Interviewer: How does a nanobody cover a site where greasy aromatic rings lie among charged side chains that prefer water? That is the problem on this largely helical surface of an M67 family metallopeptidase from Actinomycetota.

The target is: MVELDTLFAKEIVEHGLREFPNEACGLIAGTDGSAVKVFTMRNMDESAMSYRLDPTEQLRVTKEIEEAGSELWGIYHTHTHTEAYPSETDRDRARWVQPFYPDVYYLVVSLSDRDSPVVRAFRITDGEVAEEELTIR

The starting nanobody is: EVQLVESGGGLVQPGGSLTLSCAASGFTVSDYNMAWYRQAPGKKRELVAAIIISGRTNYMDSVKGRFTISRDNAKNSVYLQMNSLRAEDTAVYYCARFDFFYGYKFSWGQGTLVTVSS

Computed backbone of the complex, before any changes:
């Protein structure tokens, strides 16, 4: 069971809409299992089919999260043309994250219908996807 | 230029101990998530232990309670203390710096060989 504040969900969707038709991505800090801050980040790939974060920005945001006494709660990205579900590439990438952040949530946003964005939350363990029930409030 | 230099490997008997060292240059180890990986002949490289920026650690199940990852910021180094060594721990051990999200890239050292044998 995953809860996400409406303001954070709106921020994530608005970021995706601003970057459309490129994928948008970012990080979400949390405390005690609850999201507390969204970090929108630039997609260095500038692509509708893939995303890559700036390593310097990634380092800065990761340090800010840890130094504030919070934790990496979620990683999000948008799909501009496909459903809100982790791709094979997304699952492969999660394997590299898992050693450091085994409990992180993956939020995938579909903008295939930009008038009705879909946000879904997942855990990915050893390449296996498990959907989490997401409540936006 | 980023460099990671592993040392401390060698031949040791089952039940023995070794300390592996990873000297880093070109970056500050406390600014990055760092890990030890190992690769046995004919096998895929696998995670052994990880330490994140905050100092929290994670270990593969088979080494928990036997291995300890640590870092020394003054020496800009990462360590792996390996106790109660078993034959299955025989492998080349690699120090790695994780570059989160940018191609999910690690910067790797050259590796140091650990052989556990009677």
């Amino acid at each position: 069971m995953v809860e996400l504040d409406t303001l954070f969900a709106k921020e994530i969707v608005e970021h995706g809409l601003r970057e459309f038709p490129n994928e948008a991505c970012g990080l979400i800090a949390g405390t005690d299992g609850s999201a507390v801050k969204v970090f929108t980040m630039r997609n260095m790939d500038e692509s509708a089919m893939s995303y890559r974060l700036d390593p310097t920005e990634q380092l800065r945001v990761t340090k800010e999260i840890e130094e504030a006494g919070s934790e990496l709660w979620g990683i999000y990205h948008t799909h501009t043309h496909t459903e809100a579900y982790p791709s094979e590439t997304d699952r492969d990438r999660a394997r590299w994250v898992q050693p450091f952040y085994p409990d992180v949530y993956y939020l995938v946003v579909s903008l295939s219908d930009r008038d009705s964005p879909v946000v879904r939350a997942f855990r990915i363990t050893d390449g296996e996807v498990a959907e989490e029930e997401l409540t936006i409030r | 230029e980023v460099q990671l230099v592993e040392s401390g490997g060698g031949l040791v008997q089952p039940g023995g101990s070794l300390t592996l060292s990873c000297a880093a240059s070109g970056f500050t180890v406390s600014d990055y998530n760092m890990a030890w990986y190992r690769q046995a002949p004919g096998k895929k490289r696998e995670l052994v232990a990880a330490i994140i920026i905050s100092g929290r650690t994670n270990y593969m199940d088979s080494v928990k309670g036997r291995f300890t990852i640590s870092r020394d910021n003054a020496k800009n180094s990462v360590y792996l203390q390996m106790n109660s060594l078993r034959a299955e721990d025989t492998a080349v051990y690699y120090c790695a710096r994780f570059d989160f999200f940018y191609g999910y890239k690690f910067s790797w050292g050259q590796g140091t060989l650990v052989t556990v044998s009677s």

Designer: It needs to bury the rings while giving nearby charges partners or room. Every structure and binding change here is a computational prediction, not an observation. Numbering runs sequentially along each chain, not by an antibody scheme.

Interviewer: How do N33P in CDR1 and G103M in CDR3 together change affinity for the target?

Designer: They probably raise it, so this becomes the working design. Pro33 still lies against target Phe100 but lacks Asn33's hydrogen bond to target Tyr101, while binder Ile52 and Ile53 gain contacts with target Glu66. Gly103 grazes target Arg52, and Met103 has no stable partner. Proline may stiffen the loop, but neither mutation can be credited alone.

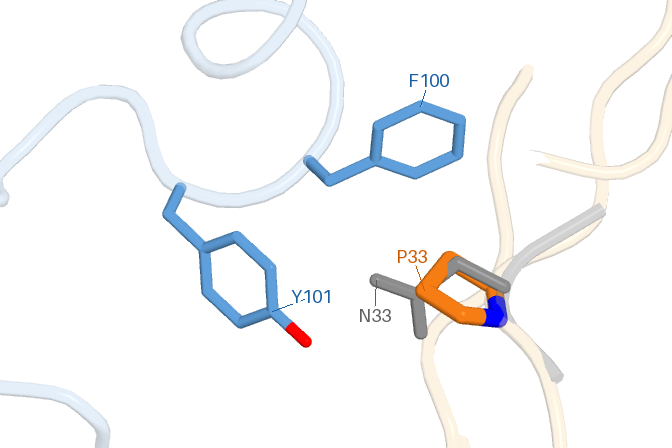
N33P beside target Phe100 and Tyr101, with the old side chain gray, the new one orange and target residues blue. Only one of the repeated predictions is pictured each time, with dashes for its possible hydrogen bonds; the text goes by what most predictions agree on, which may be fewer bonds.

Interviewer: Do I52T in CDR2 and Y104P in CDR3 make a better binder?

Designer: No, a worse one is predicted. Ile52 touches target Glu66, Phe100 and Tyr101, whereas the smaller, polar threonine keeps only Phe100. Position 104 trades target Arg93 for Trp96, and binder Arg56 loses a hydrogen bond. Thinner packing may outweigh gains elsewhere, though either mutation could be responsible.

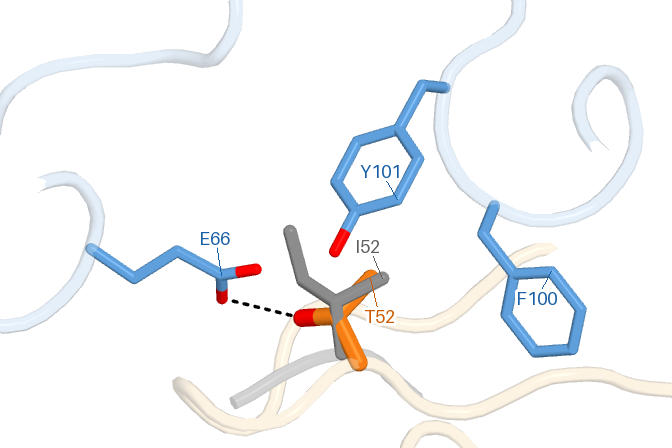
I52T with target Glu66, Phe100 and Tyr101.

Interviewer: Does the D31V variant, in CDR1, bind more tightly than the working design?

Designer: No, predicted binding is weaker. Asp31 forms a salt bridge with target Lys63, while valine touches target Leu59 instead. That nonpolar contact apparently cannot repay the lost charge pair.

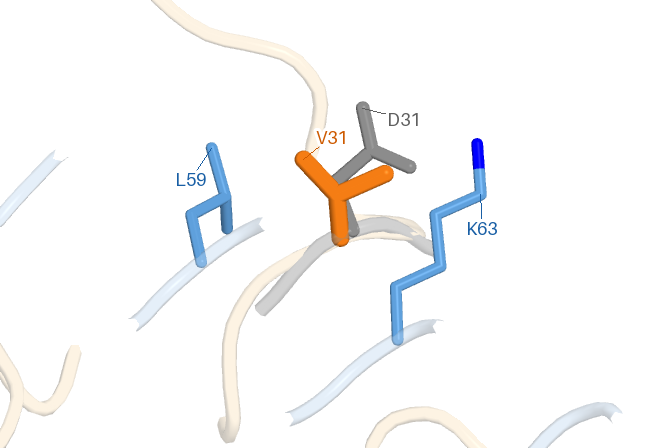
D31V with target Leu59 and Lys63.

Interviewer: Is I53T with N58Y, both in CDR2, an improvement or a regression?

Designer: A large predicted regression. In the working design, Ile53 rests on target Thr62, Lys63 and Glu66, and Asn58 hydrogen-bonds to the backbone of target Pro99. The variant cannot be placed reliably on the target, so contacts cannot tell us which mutation hurts.

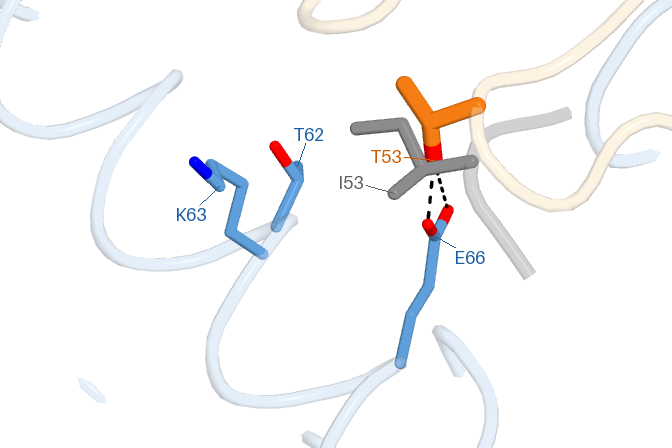
I53T with target Thr62, Lys63 and Glu66.

Interviewer: How would I52Y change the interaction?

Designer: It is expected to weaken it greatly. Tyrosine still meets target Phe100 and Tyr101 and adds a hydrogen bond to the former's backbone, but leaves Glu66. Binder Arg56 and Asn58 both lose their bonds to the target backbone, suggesting that the bulky ring displaces its neighbors.

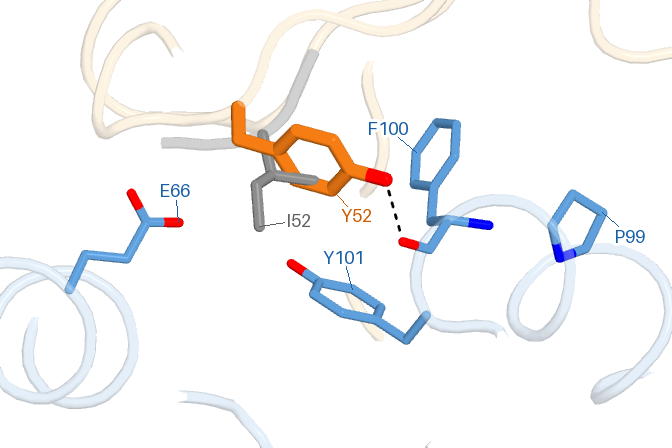
I52Y with target Glu66, Pro99, Phe100 and Tyr101.

Interviewer: What do S54R in CDR2 and F100I in CDR3 do to affinity?

Designer: They are predicted to lower it sharply. Arg54 keeps serine's contacts with target Glu66 and reaches target Gly69. Ile100, like the phenylalanine it replaces, touches target Gln58, adding a backbone hydrogen bond there and contact with target Tyr101. These gains don't explain the drop.

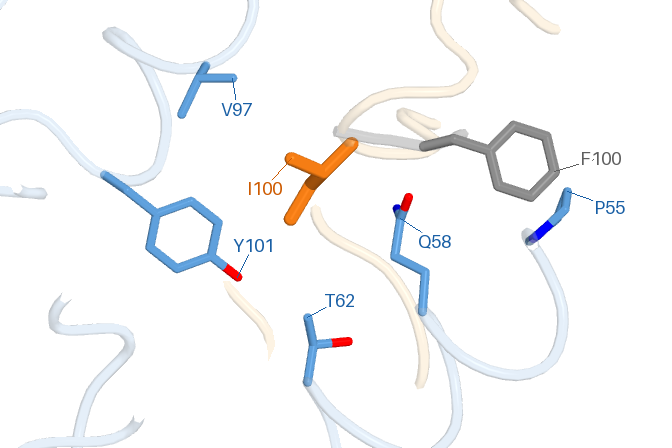
Binder F100I with target Pro55, Gln58, Thr62, Val97 and Tyr101.

Interviewer: Does D31M make this a better binder?

Designer: No, it is modelled as worse. Methionine keeps contact with target Lys63 but cannot form aspartate's salt bridge. Taken with valine, this suggests that the negative charge is what counts.

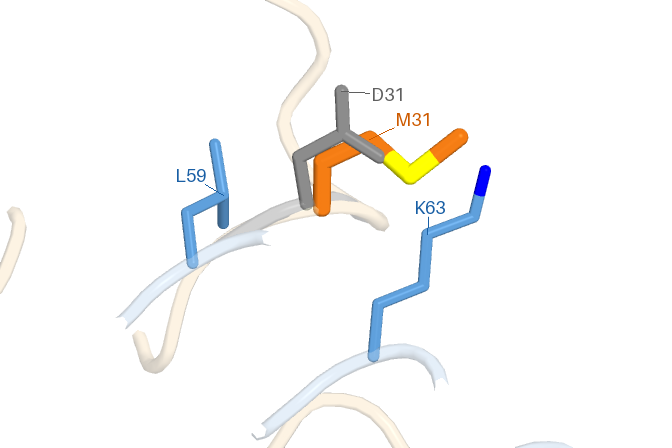
D31M with target Leu59 and Lys63.

Interviewer: Does the S54V variant bind more tightly?

Designer: No, computed binding is weaker. Valine preserves serine's packing and backbone hydrogen bond with target Glu66, but binder Ile52 loses touch with that glutamate. A branched, nonpolar side chain may sit awkwardly here.

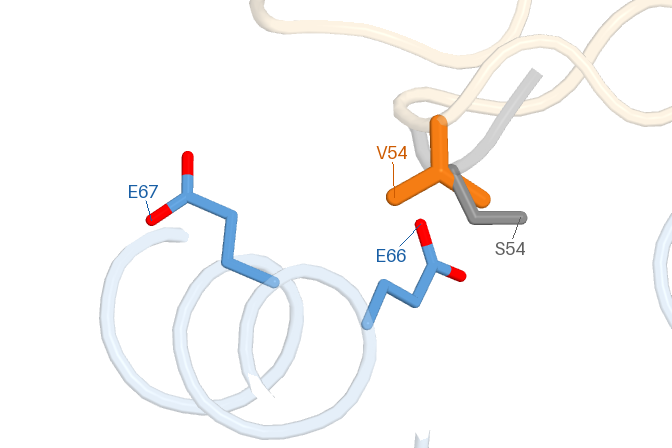
S54V with target Glu66 and Glu67.

Interviewer: Is R56W, in CDR2, an improvement or a regression?

Designer: Neither; it is predicted to perform on par, and Arg56 stays. Arginine's hydrogen bond to the backbone of target Phe100 gives way to tryptophan lying against target Phe100 and Pro102, apparently an even exchange.

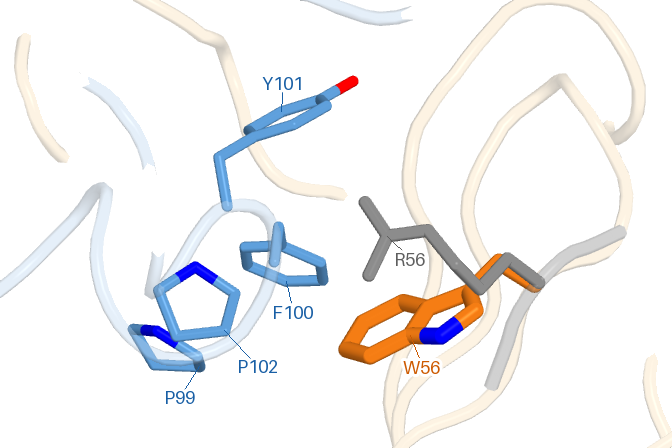
R56W with target Pro99, Phe100, Tyr101 and Pro102.

Interviewer: How would M34L in CDR1, together with S54F, change the interaction?

Designer: The prediction is that they would weaken it. Either residue at 34 only brushes target Phe100. Phe54 touches target Glu66 and Glu67, but the backbone hydrogen bonds from binder positions 53 and 54 to Glu66 disappear, as does Ile52's contact there. Crowding at 54 is plausible, although M34L may contribute.

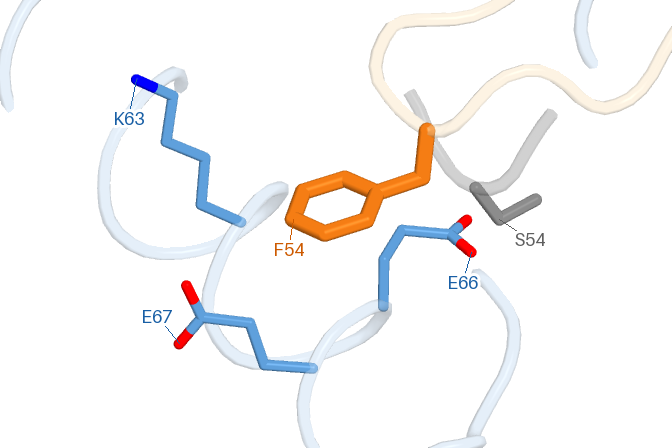
S54F with target Lys63, Glu66 and Glu67.

Interviewer: How does F101G, in CDR3, change affinity?

Designer: It raises predicted affinity and joins the working design. Binder Phe101 contacts target Leu27, Gln58, Leu72, Ile75, Val97 and Tyr101, while glycine keeps only the backbone hydrogen bond to Gln58. Lost packing doesn't explain a gain. Perhaps removing the ring lets the loop settle, since binder Phe100 now spreads across target Pro55, Gln58, Leu59 and Thr62.

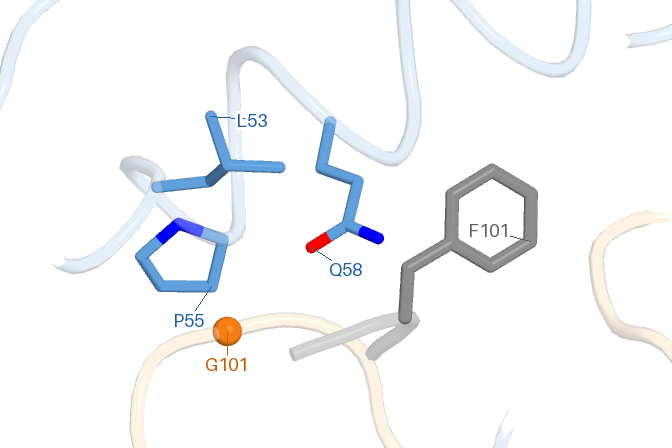
F101G, with the old binder laid onto the new pose, near target Leu53, Pro55 and Gln58.

Interviewer: Does F100L, next door, make a better binder?

Designer: No, a worse one, by prediction. Leucine keeps target Gln58 and finds Val97 but gives up Pro55, Leu59 and Thr62. Despite new contacts elsewhere, the broad ring seems to cover this helix better than a branched chain.

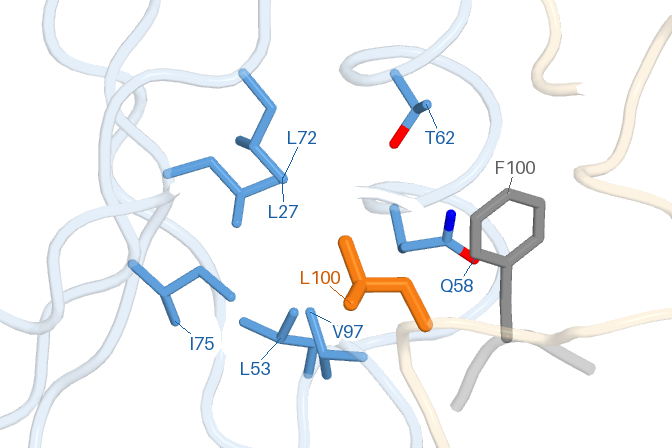
Binder F100L amid target residues including Gln58, Thr62 and Val97.

Interviewer: Does the K105P variant, in CDR3, bind more tightly than the working design?

Designer: Yes, tighter binding is predicted, and it is carried forward. Lys105 hardly reaches target Trp96, whereas proline rests against it. Binder Tyr32 gains target Leu59, and Tyr102 gains target Leu53 and Arg93, although binder Tyr104 and Phe106 let go of Arg93 and Trp96, respectively. Proline suits an aromatic face and may also steady the loop.

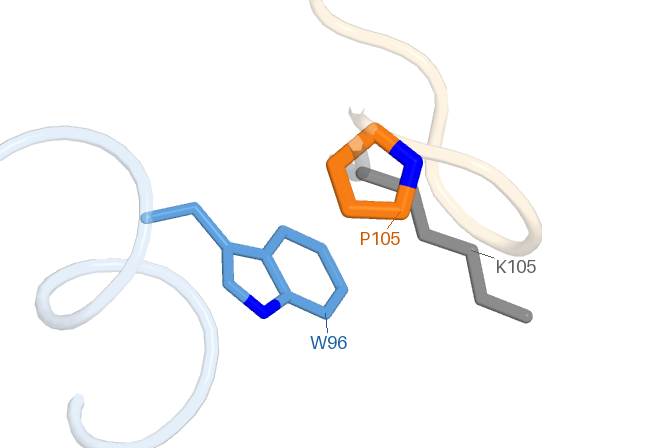
K105P with target Trp96.

Interviewer: Is Y102D, in the same loop, an improvement or a regression?

Designer: Neither; computed binding is about level, so Tyr102 stays. Tyrosine lies against target Arg52 and Arg93 and hydrogen-bonds to the backbone of Leu53. Aspartate loses that bond but keeps Arg52 and forms a salt bridge with Arg93, while binder Phe106 regains target Trp96. The changes seem to cancel.

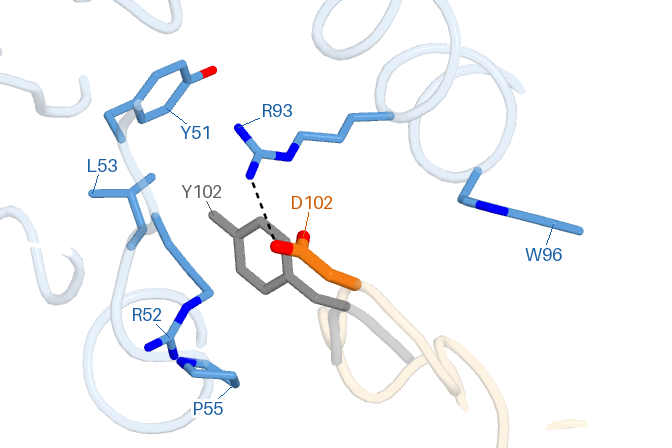
Y102D among target residues including Arg52, Leu53 and Arg93.

Interviewer: How would Y102H change the interaction?

Designer: It is expected to weaken it. Histidine holds none of tyrosine's contacts, and binder Phe100 loses target Pro55. It presumably offers neither tyrosine's reach nor aspartate's negative charge.

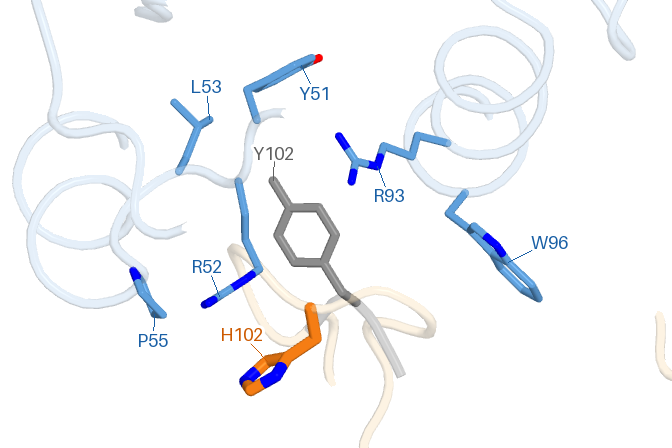
Y102H among target residues including Arg52, Leu53, Pro55 and Arg93.

Interviewer: How does Y32I, in CDR1, affect affinity?

Designer: Predicted affinity falls steeply. Tyr32 leans on target Leu59, but isoleucine finds no lasting partner. Binder Phe100 also loses target Pro55 and Leu59, and binder Arg56 swaps its salt bridge with target Glu71 for a hydrogen bond to the target backbone. The tyrosine may help seat the neighboring loops.

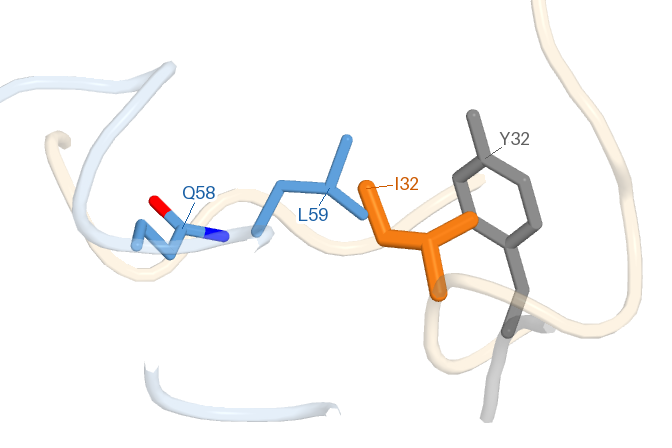
Y32I with target Gln58 and Leu59.

Interviewer: Does F106V, in CDR3, make a better binder?

Designer: No, it is modelled as worse. Phe106 touches target Phe100, which valine seems too short to reach. CDR1 gains contacts, but the binder's own Phe100 slips off target Pro55 and Leu59, and its Arg56 loses target Glu71, suggesting a wider shift.

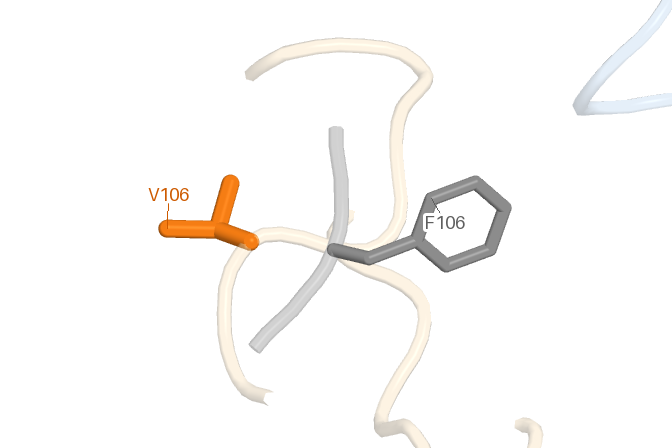
F106V, with the old binder laid onto the new pose and no target residue close enough to draw.

Interviewer: Which design comes out best overall?

Designer: The one carrying N33P, F101G, G103M and K105P. It is predicted to bind far better than the start, with a confidently modelled interface.

Its sequence is: EVQLVESGGGLVQPGGSLTLSCAASGFTVSDYPMAWYRQAPGKKRELVAAIIISGRTNYMDSVKGRFTISRDNAKNSVYLQMNSLRAEDTAVYYCARFDFGYMYPFSWGQGTLVTVSS

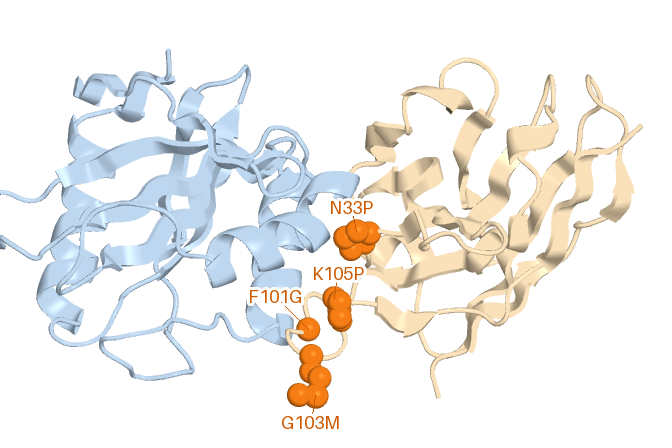
The final complex, with the target pale blue, the binder pale orange and side chains that differ from the start as orange spheres.

Interviewer: So what does this target want from a binder?

Designer: The predictions favor nonpolar cover for target Phe100, supplied by binder Pro33, Ala35, Ala50, Ile52, Phe98 and Phe106, with binder Phe98 and Pro105 against target Trp96. They also favor aromatic rings at binder positions 32 and 100, on the helix bearing target Leu59.

Around that core, they favor matched polar groups: an acid at binder 31 for target Lys63, and a small serine at 54, where the CDR2 backbone bonds to target Glu66. Binder Asn58 meets the backbone of target Pro99. Binder position 102 accepts tyrosine or aspartate beside the target's arginines, and 56 accepts arginine or tryptophan.

On the binder, they argue against neutralizing 31, enlarging 52 or 54, putting histidine at 102, or replacing the rings at 32, 100 and 106 with branched chains. At 101 they prefer glycine to phenylalanine, so a side chain that touches more of the target is not always the one to keep.